# Reading an antibody interface with the toxin RelE

The target is the addiction module toxin RelE from Alicyclobacillaceae.

Target sequence: MRYEIEWSQGALKDIRRLDKPLIERITRAIEVFAETGRGDVKRLINADGAYRLRVGEWRVRFRFVHREIQIMLIQAVLPRSEAYKR

Starting antibody Fv, with VH and VL each numbered sequentially: VH: EVQLVESGGGLVQPGGSLRLSCAASGFTISKSSMNWVRQAPGKGLEWVGEINILVIGGTTHYAESVKGRFTISRDDSKNSLYLQMNSLKTEDTAVYYCARRGTSVYIGRGSYHDEAPWGQGTTVTVSS VL: DIVMTQTPLSLSVTPGQPASISCKSSQSVLDGGEANYLNWVLQKPGQSPQRLIYEASNRDSGVPDRFSGSGSGTDFTLKISRVEAEDVGVYYCMQDYTLTTFGQGTKLEIK

Here is the predicted structure of the unmutated complex.
């Protein structure tokens, strides 16, 4: 199943602070998951249907949104040390 | 298949302008960092500049030798990359290539690796 | 800028014999211990460049297994276990960690 990817303003701010090679790797990992369903994904407990995708030492927080199409809404890109505090 | 095709090269006088085009197929150009690279006759490869993925805002960077004279842009509706060259000098004589950077992703039990094609090149000659 | 230095700049090799090319970067191209942003590119006579190796040691699709890359950080090597006539051309190391820079190239010829 294929999802369109949308970025929250906060998630864009998160990812744009990283070095370019890391931005590209995380972005590409999100795209591969949205296109194929492959990736290290877990549902977050008590987070209203939020999930995290692991990319190395980074965690991509997201949720699924159904409108006219299926959307993967990227909510945050966090280092491991901060991923479960927000 | 993933391909890049350059066009727009030619003979131009010093001080002139020329716009090169690079048509991409098999991938979405806004989702890849793209490079322009040139090769003067009998010389090695020289990086000219880059345009980054849309997530980073599509920012550009240039080699010092071309900064202020060359502009990289893309048209996502045509899946094409452009190099606008102004105030051309004889030193700009070269074959110009566009190239995809490519990205590797490690997924669970496997990996995905982007192809990183180069185009066939287009020749720019700056001569009186 | 990260300066890439290749040695030797020229090789003349008898077919069937090995070849080795060294590439040193002025700064590490290893991103946080995860990946070396070091590539090897071949330009055969009259052709456009083509990538052979990415992330220091990974062969691109269709590249013969006689080509191998190794190294990490600042010191890298491309080896060809048995040189064939089709391997002639100029080999460049290229970093794409910070912007993009190329080595000077190593011209491989058949003796």
């Amino acid at each position: 199943m294929r999802y369109e990817i949308e970025w929250s303003q906060g998630a864009l701010k998160d990812i744009r602070r990283l070095d370019k090679p890391l931005i590209e790797r995380i972005t590409r990992a999100i795209e591969v998951f949205a296109e194929t369903g492959r990736g290290d994904v877990k549902r977050l407990i008590n987070a209203d249907g939020a999930y995290r995708l692991r990319v190395g030492e980074w965690r991509v927080r997201f949720r699924f949104v159904h409108r006219e199409i299926q959307i993967m809404l990227i909510q945050a890109v966090l280092p491991r040390s901060e991923a479960y505090k927000r | 298949e993933v391909q890049l095709v350059e066009s727009g090269g030619g003979l131009v006088q010093p001080g002139g302008s020329l716009r090169l085009s690079c048509a991409a197929s098999g991938f979405t150009i806004s989702k890849s960092s793209m490079n322009w690279v040139r090769q003067a006759p009998g010389k090695g490869l020289e990086w000219v500049g880059e345009i980054n993925i849309l997530v980073i805002g599509g920012t550009t960077h240039y080699a010092e030798s071309v900064k202020g004279r060359f502009t990289i842009s893309r048209d996502d509706s045509k899946n094409s990359l452009y190099l606008q060259m102004n105030s051309l000098k004889t030193e700009d004589t070269a074959v110009y290539y566009c190239a995809r950077r490519g990205t590797s992703v490690y997924i669970g039990r496997g990996s995905y690796h982007d192809e990183a094609p180069w185009g066939q090149g287009t020749t720019v000659t700056v001569s009186s | 800028d990260i300066v890439m230095t290749q040695t030797p700049l020229s090789l003349s090799v008898t077919p069937g014999q090995p070849a080795s090319i060294s590439c040193k970067s002025s700064q590490s191209v290893l991103d946080g211990g995860e990946a070396n942003y070091l590539n090897w590119v071949l330009q055969k006579p009259g052709q456009s460049p083509q990538r052979l190796i990415y992330e220091a040691s990974n062969r691109d699709s269709g590249v013969p297994d006689r080509f191998s890359g190794s190294g990490s950080g600042t010191d890298f090597t491309l080896k060809i276990s048995r040189v064939e006539a089709e391997d002639v051309g100029v080999y460049y190391c290229m970093q794409d960690y910070t912007l993009t820079t190329f080595g000077q190239g190593t011209k491989l010829e058949i003796k």

None of these binders has been made or tested; their structures and binding effects are all predictions.

## The VH loops at target Arg38 and Ile23

Is the VH Gly110Tyr variant predicted to improve on the starting design?

Prediction: Yes, it is an improvement. Glycine at this CDR-H3 position has no lasting contact with the target, whereas tyrosine lies against target Arg38 and hydrogen bonds to it. An aromatic ring with a hydroxyl plausibly suits arginine's flat, polar end. VH Tyr112 also gains a hydrogen bond to that arginine, and VH Val55 reaches target Ile15. This variant becomes the parent, the design on which further changes are made.

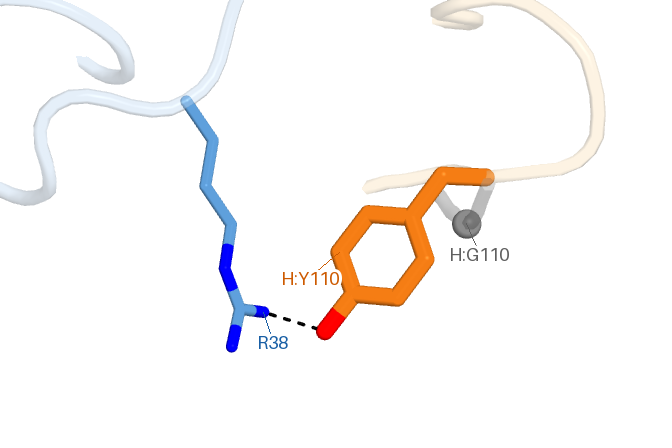
VH Gly110Tyr beside target Arg38, with the old residue in gray, the new side chain in orange and the target in blue. In every panel, a dashed line is a polar contact in that particular model; a bond that most other predictions lack is treated as absent in the text.

Is binding diminished in the VH Ile56Ala variant?

Prediction: No, it is greatly enhanced. Both side chains rest against target Ile23 from CDR-H2. With alanine, VH Leu54 gains a backbone hydrogen bond to target Arg16, and like charges separate: VH Arg100 from target Arg28, and VL Asp31 from target Asp19. The smaller residue may let the antibody settle more comfortably. This becomes the parent, carrying VH Ile56Ala + Gly110Tyr.

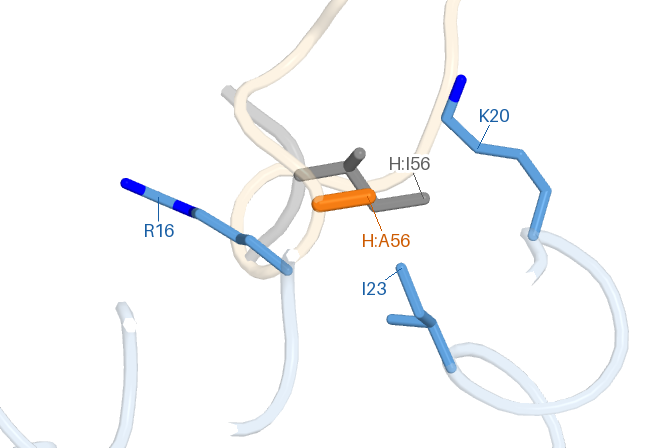
VH Ile56Ala with target Arg16, Lys20 and Ile23.

## CDR-H3 along the target's helical face

How does VH Thr103Phe change affinity for the target?

Prediction: It probably lowers it sharply. Threonine nestles among target Glu24, Arg25 and Arg28, while phenylalanine keeps only the glutamate contact. The ring seems too bulky or too nonpolar for this charged patch, so threonine stays.

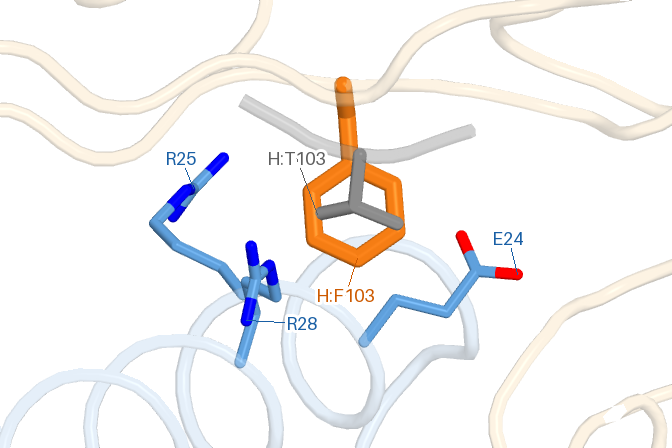
VH Thr103Phe with target Glu24, Arg25 and Arg28.

Would you keep the VH Val105Ile variant or drop it?

Prediction: Either way, binding hardly shifts. Valine touches target Arg28 and Ala29, and the longer isoleucine also reaches target Arg25 and Val32. There appears to be room for the extra carbon, but the added contact brings no predicted benefit. The parent keeps valine.

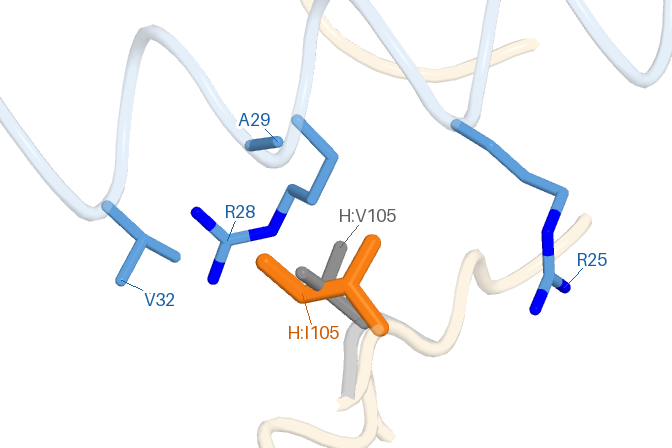
VH Val105Ile with target Arg25, Arg28, Ala29 and Val32.

## CDR-H2 and CDR-H1

Does VH Gly57Ile strengthen or weaken the complex?

Prediction: It weakens it severely. This CDR-H2 glycine only grazes target Arg16, yet with isoleucine the antibody cannot be placed reliably on the target. The loop may need glycine's small size or backbone freedom, and glycine is retained.

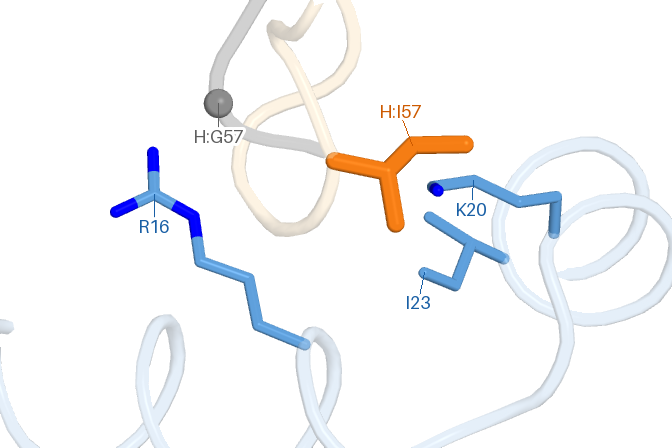
VH Gly57Ile laid onto the parent's pose, with target Arg16, Lys20 and Ile23.

Is VH Ser33Lys expected to be an improvement on the parent?

Prediction: No, it is a long step backward. Serine in CDR-H1 hydrogen bonds to target Glu24. Lysine might seem a natural partner for glutamate, but the variant has no dependable binding arrangement. Its long side chain probably does not fit where serine does, and the change is dropped.

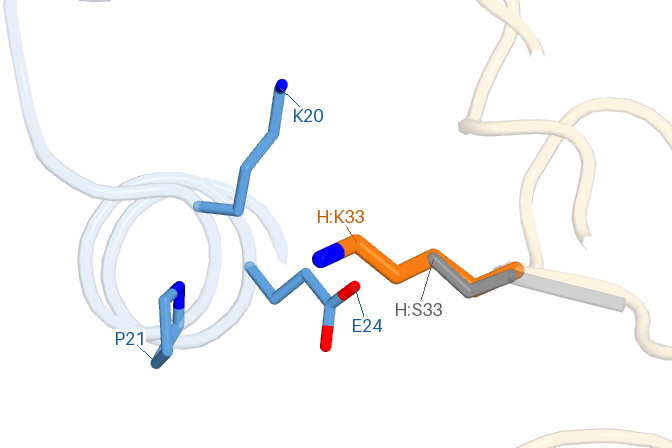
VH Ser33Lys laid onto the parent's pose, with target Lys20, Pro21 and Glu24.

## CDR-H3 between the target's loop and helix

Does VH Ile107Val diminish binding?

Prediction: No, binding is essentially undiminished. Isoleucine lies against target Val32, Arg38 and Gly39. Valine gives up the first but holds the two loop residues, which suggests that a slightly smaller hydrophobic group suffices. With no clear gain, the parent keeps isoleucine.

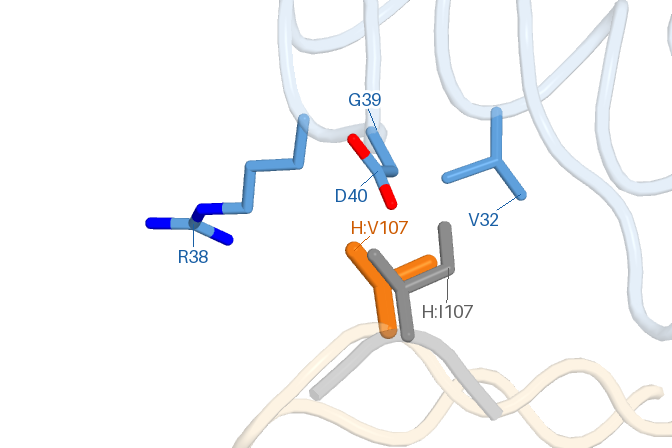
VH Ile107Val with target Val32, Arg38, Gly39 and Asp40.

What does VH Arg101Phe do to affinity?

Prediction: It probably lowers it a great deal. Arginine forms a salt bridge with target Glu24, while phenylalanine finds no stable partner. The backbone hydrogen bond from VH Leu54 to target Arg16 also disappears. New contacts elsewhere, including a hydrogen bond from VH Thr103 to the same glutamate, apparently cannot compensate. Arginine stays.

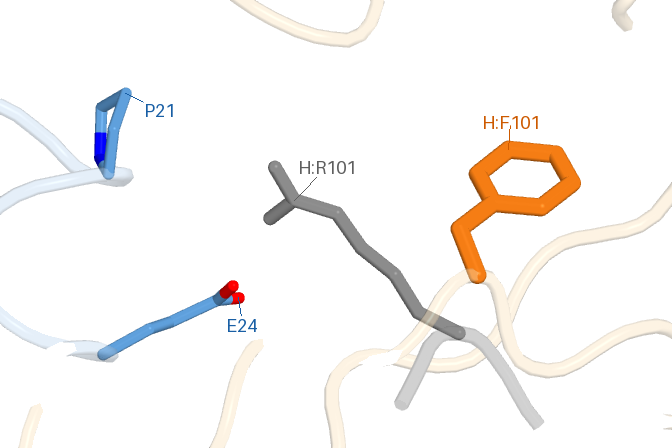
VH Arg101Phe with target Pro21 and Glu24.

Should VH Ile107Thr be kept or dropped?

Prediction: Drop it, because binding suffers. Threonine touches target Gly39 but loses target Val32 and Arg38, and VH Arg100 moves near the like charge of target Arg28. Since the similarly sized valine is tolerated, threonine's polarity is the likely problem.

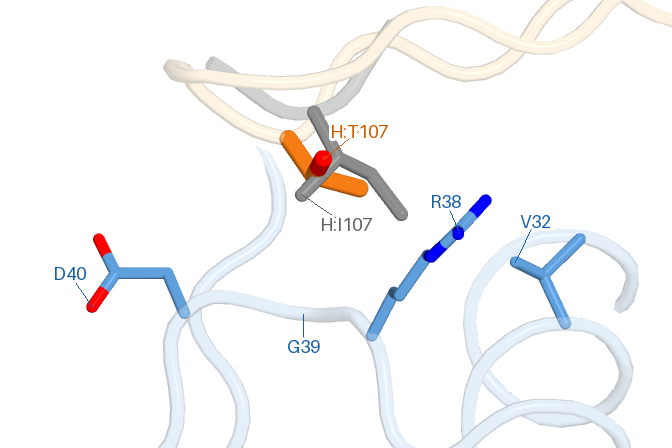
VH Ile107Thr with target Val32, Arg38, Gly39 and Asp40.

Is the complex stronger or weaker with VH Asp114Gln?

Prediction: It is much weaker. Aspartate sits against target Arg28 and forms a salt bridge with it. Glutamine is longer and neutral, and leaves the antibody's placement uncertain. This variant alone cannot separate the effect of length from that of charge. The parent stands.

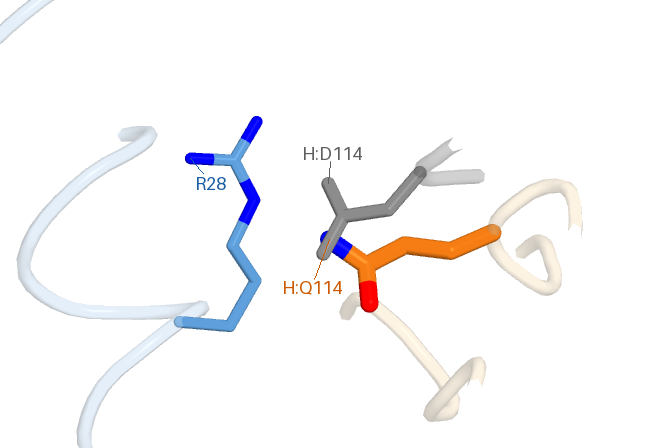
VH Asp114Gln with target Arg28.

## Backbone and side chains in CDR-H2 and CDR-H3

Would VH Gly57Pro improve on the parent?

Prediction: No, it is a major setback. Glycine's faint contact with target Arg16 hardly explains this, and the variant gives no trustworthy complex to inspect. Proline and isoleucine both add bulk and restrict the backbone, so either effect could be responsible. Glycine remains.

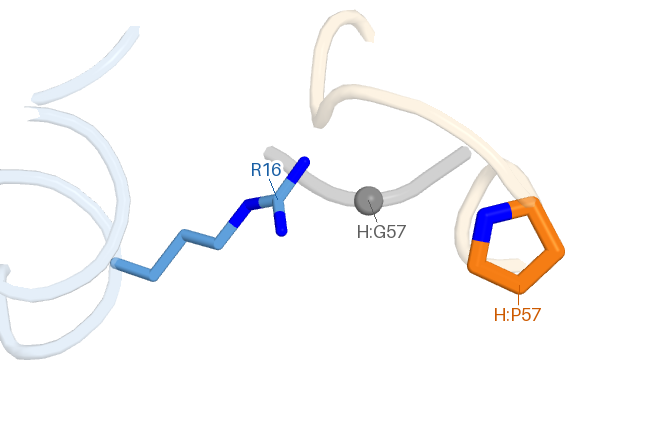
VH Gly57Pro laid onto the parent's pose, with target Arg16.

Is binding reduced by VH Ser104Lys?

Prediction: Yes, it is greatly reduced. Both residues only brush target Arg25, but with lysine the antibody shifts. VH Val105 loses its packing against target Ala29, as do VH Ile107 against target Gly39 and VH Tyr110 against target Arg38. Added bulk or positive charge near arginine may displace CDR-H3. Serine stays.

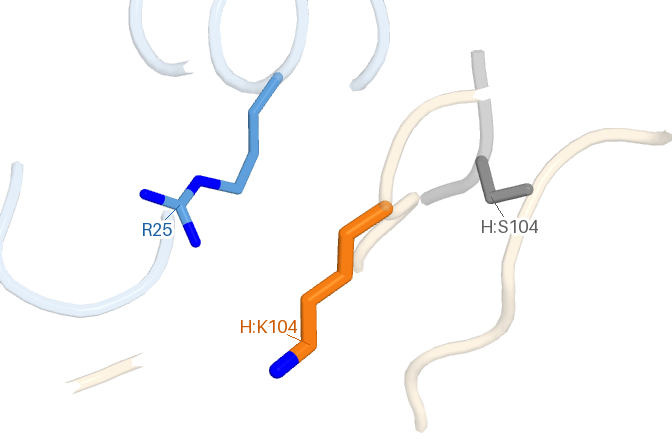
VH Ser104Lys with target Arg25.

How does affinity respond to VH Ile107Pro?

Prediction: It probably falls steeply. Where isoleucine spans target Val32, Arg38 and Gly39, proline yields no convincing bound structure. Although nonpolar, it constrains the backbone and may bend the loop out of shape. The change is not carried forward.

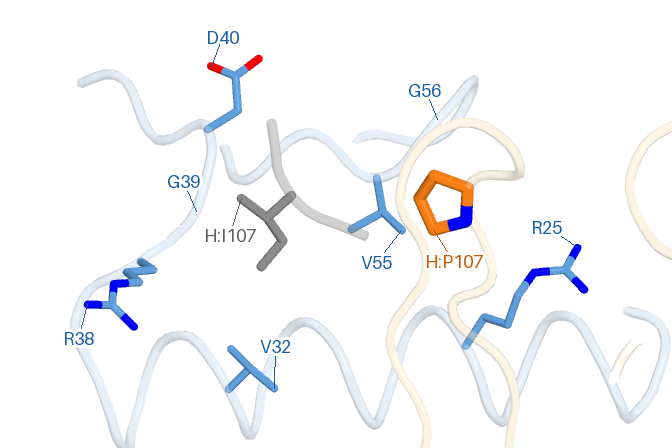
VH Ile107Pro laid onto the parent's pose, with target residues including Val32, Arg38 and Gly39.

Would you keep or discard VH Ile107Arg?

Prediction: Discard it, as binding suffers badly. Arginine abandons isoleucine's contacts and merely skims target Arg54. VH Tyr112 picks up target Arg28, but CDR-H2 loses contacts with target Ile15, Arg16 and Glu24. A long, positive side chain seems ill suited to a site beside target Arg38 that accepts isoleucine or valine.

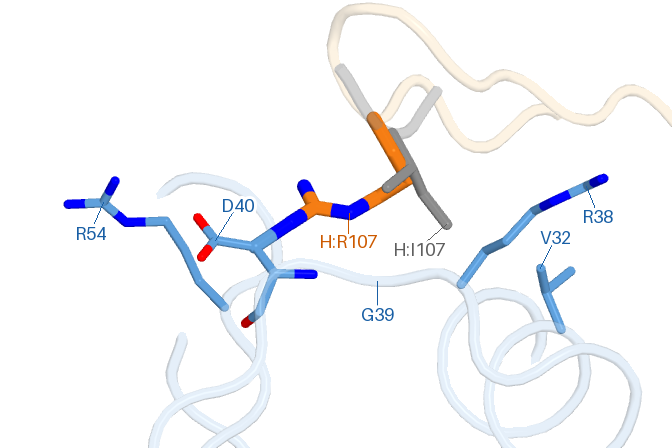
VH Ile107Arg with target Val32, Arg38, Gly39, Asp40 and Arg54.

Does VH Asp114Asn strengthen or weaken the complex?

Prediction: It weakens it greatly. Asparagine is close to aspartate in size but cannot form the salt bridge with target Arg28, and no reliable placement emerges. Together with the glutamine variant, this points to the negative charge as the important feature. Aspartate is retained.

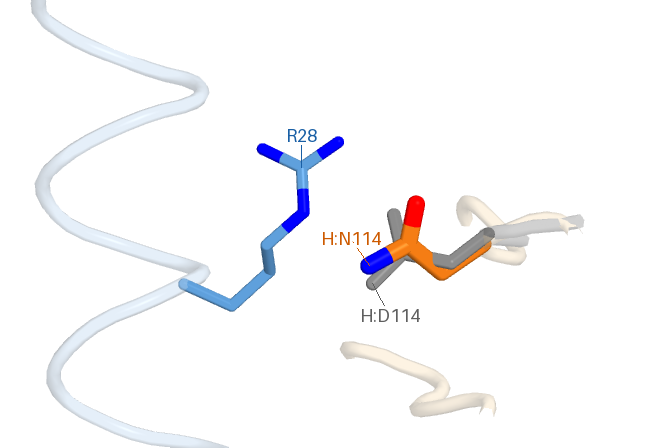
VH Asp114Asn laid onto the parent's pose, with target Arg28.

## CDR-L3 and CDR-H2

Is the VL Tyr97Arg variant predicted to be better than the parent?

Prediction: No, they are roughly equal. Tyrosine in CDR-L3 rests on target Pro21, which arginine scarcely reaches. Meanwhile, VH Thr103 gains a hydrogen bond to target Glu24, and VL Asp31 approaches the like-charged target Asp19. These effects may cancel, or the ring may contribute little. The parent keeps tyrosine.

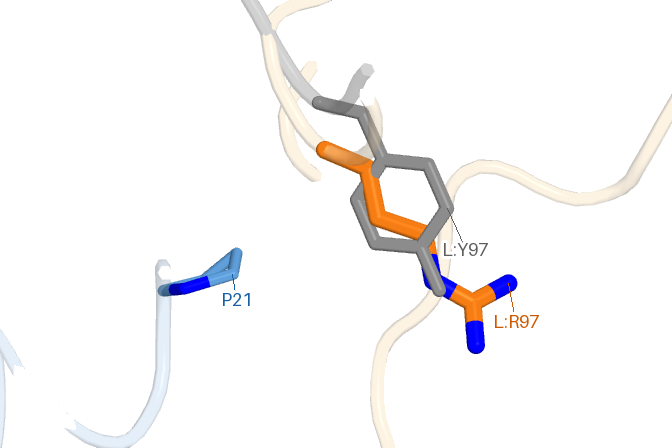
VL Tyr97Arg with target Pro21.

Is binding diminished in the VH Val55Gly variant?

Prediction: Yes, it is heavily diminished. This CDR-H2 valine fits against target Trp7, Ile15 and Thr27 and makes a backbone hydrogen bond to target Arg16. With glycine, the antibody moves and the residue bonds backbone to backbone with target Ala29. VH Ile53, Leu54 and Ala56 lose their respective contacts with target Glu24, Arg16 and Ile23. Valine appears to be a hydrophobic anchor for the loop, and it stays.

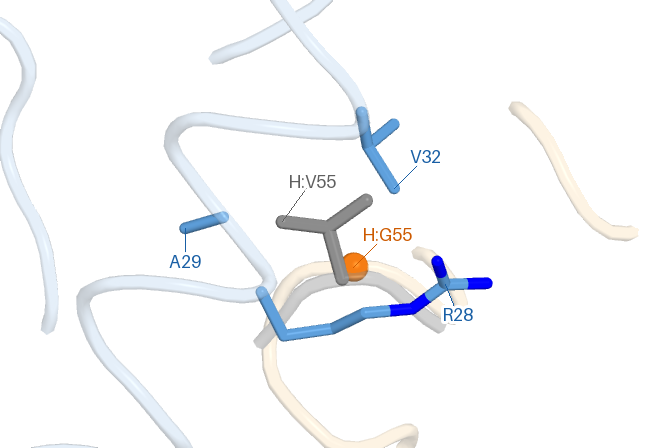
VH Val55Gly with the parent laid onto the variant's pose, showing target Arg28, Ala29 and Val32.

## The whole interface

The best design in the series carries VH Ile56Ala + Gly110Tyr. It is predicted to bind far better than the start, with moderate confidence in the modelled interface.

Final sequence: VH: EVQLVESGGGLVQPGGSLRLSCAASGFTISKSSMNWVRQAPGKGLEWVGEINILVAGGTTHYAESVKGRFTISRDDSKNSLYLQMNSLKTEDTAVYYCARRGTSVYIGRYSYHDEAPWGQGTTVTVSS VL: DIVMTQTPLSLSVTPGQPASISCKSSQSVLDGGEANYLNWVLQKPGQSPQRLIYEASNRDSGVPDRFSGSGSGTDFTLKISRVEAEDVGVYYCMQDYTLTTFGQGTKLEIK

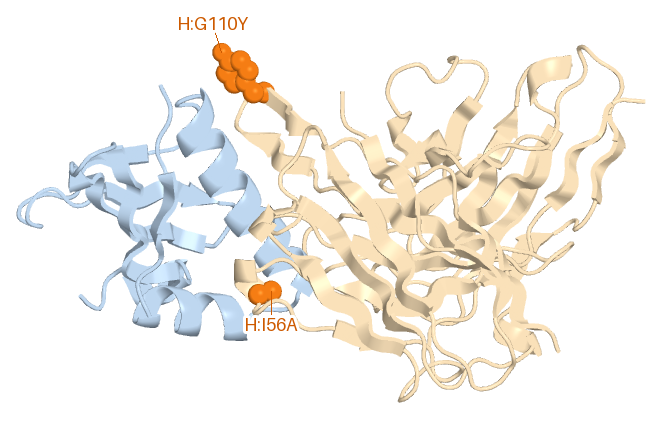
The final complex, with the target in pale blue, the binder in pale orange and the side chains that differ from the start as orange spheres.

On the target's helical face, the predictions favor matched charges: positive VH Arg101 for target Glu24 and negative VH Asp114 for target Arg28. Around them they favor small polar residues at VH positions 33, 103 and 104, and valine or isoleucine at VH 105.

At the target's Arg38 loop, they favor tyrosine at VH 110 and a branched hydrophobic residue, isoleucine or valine, at VH 107. In CDR-H2, they favor VH Val55 against target Trp7 and Ile15, followed by the compact VH Ala56 and Gly57. VL 97 is more forgiving, accepting tyrosine or arginine.

The predictions argue against neutralizing either VH salt bridge, removing the valine anchor, or putting a polar residue or proline at VH 107. They also disfavor crowding the small residues, even those such as VH Gly57 and Ser104 that hardly meet the target.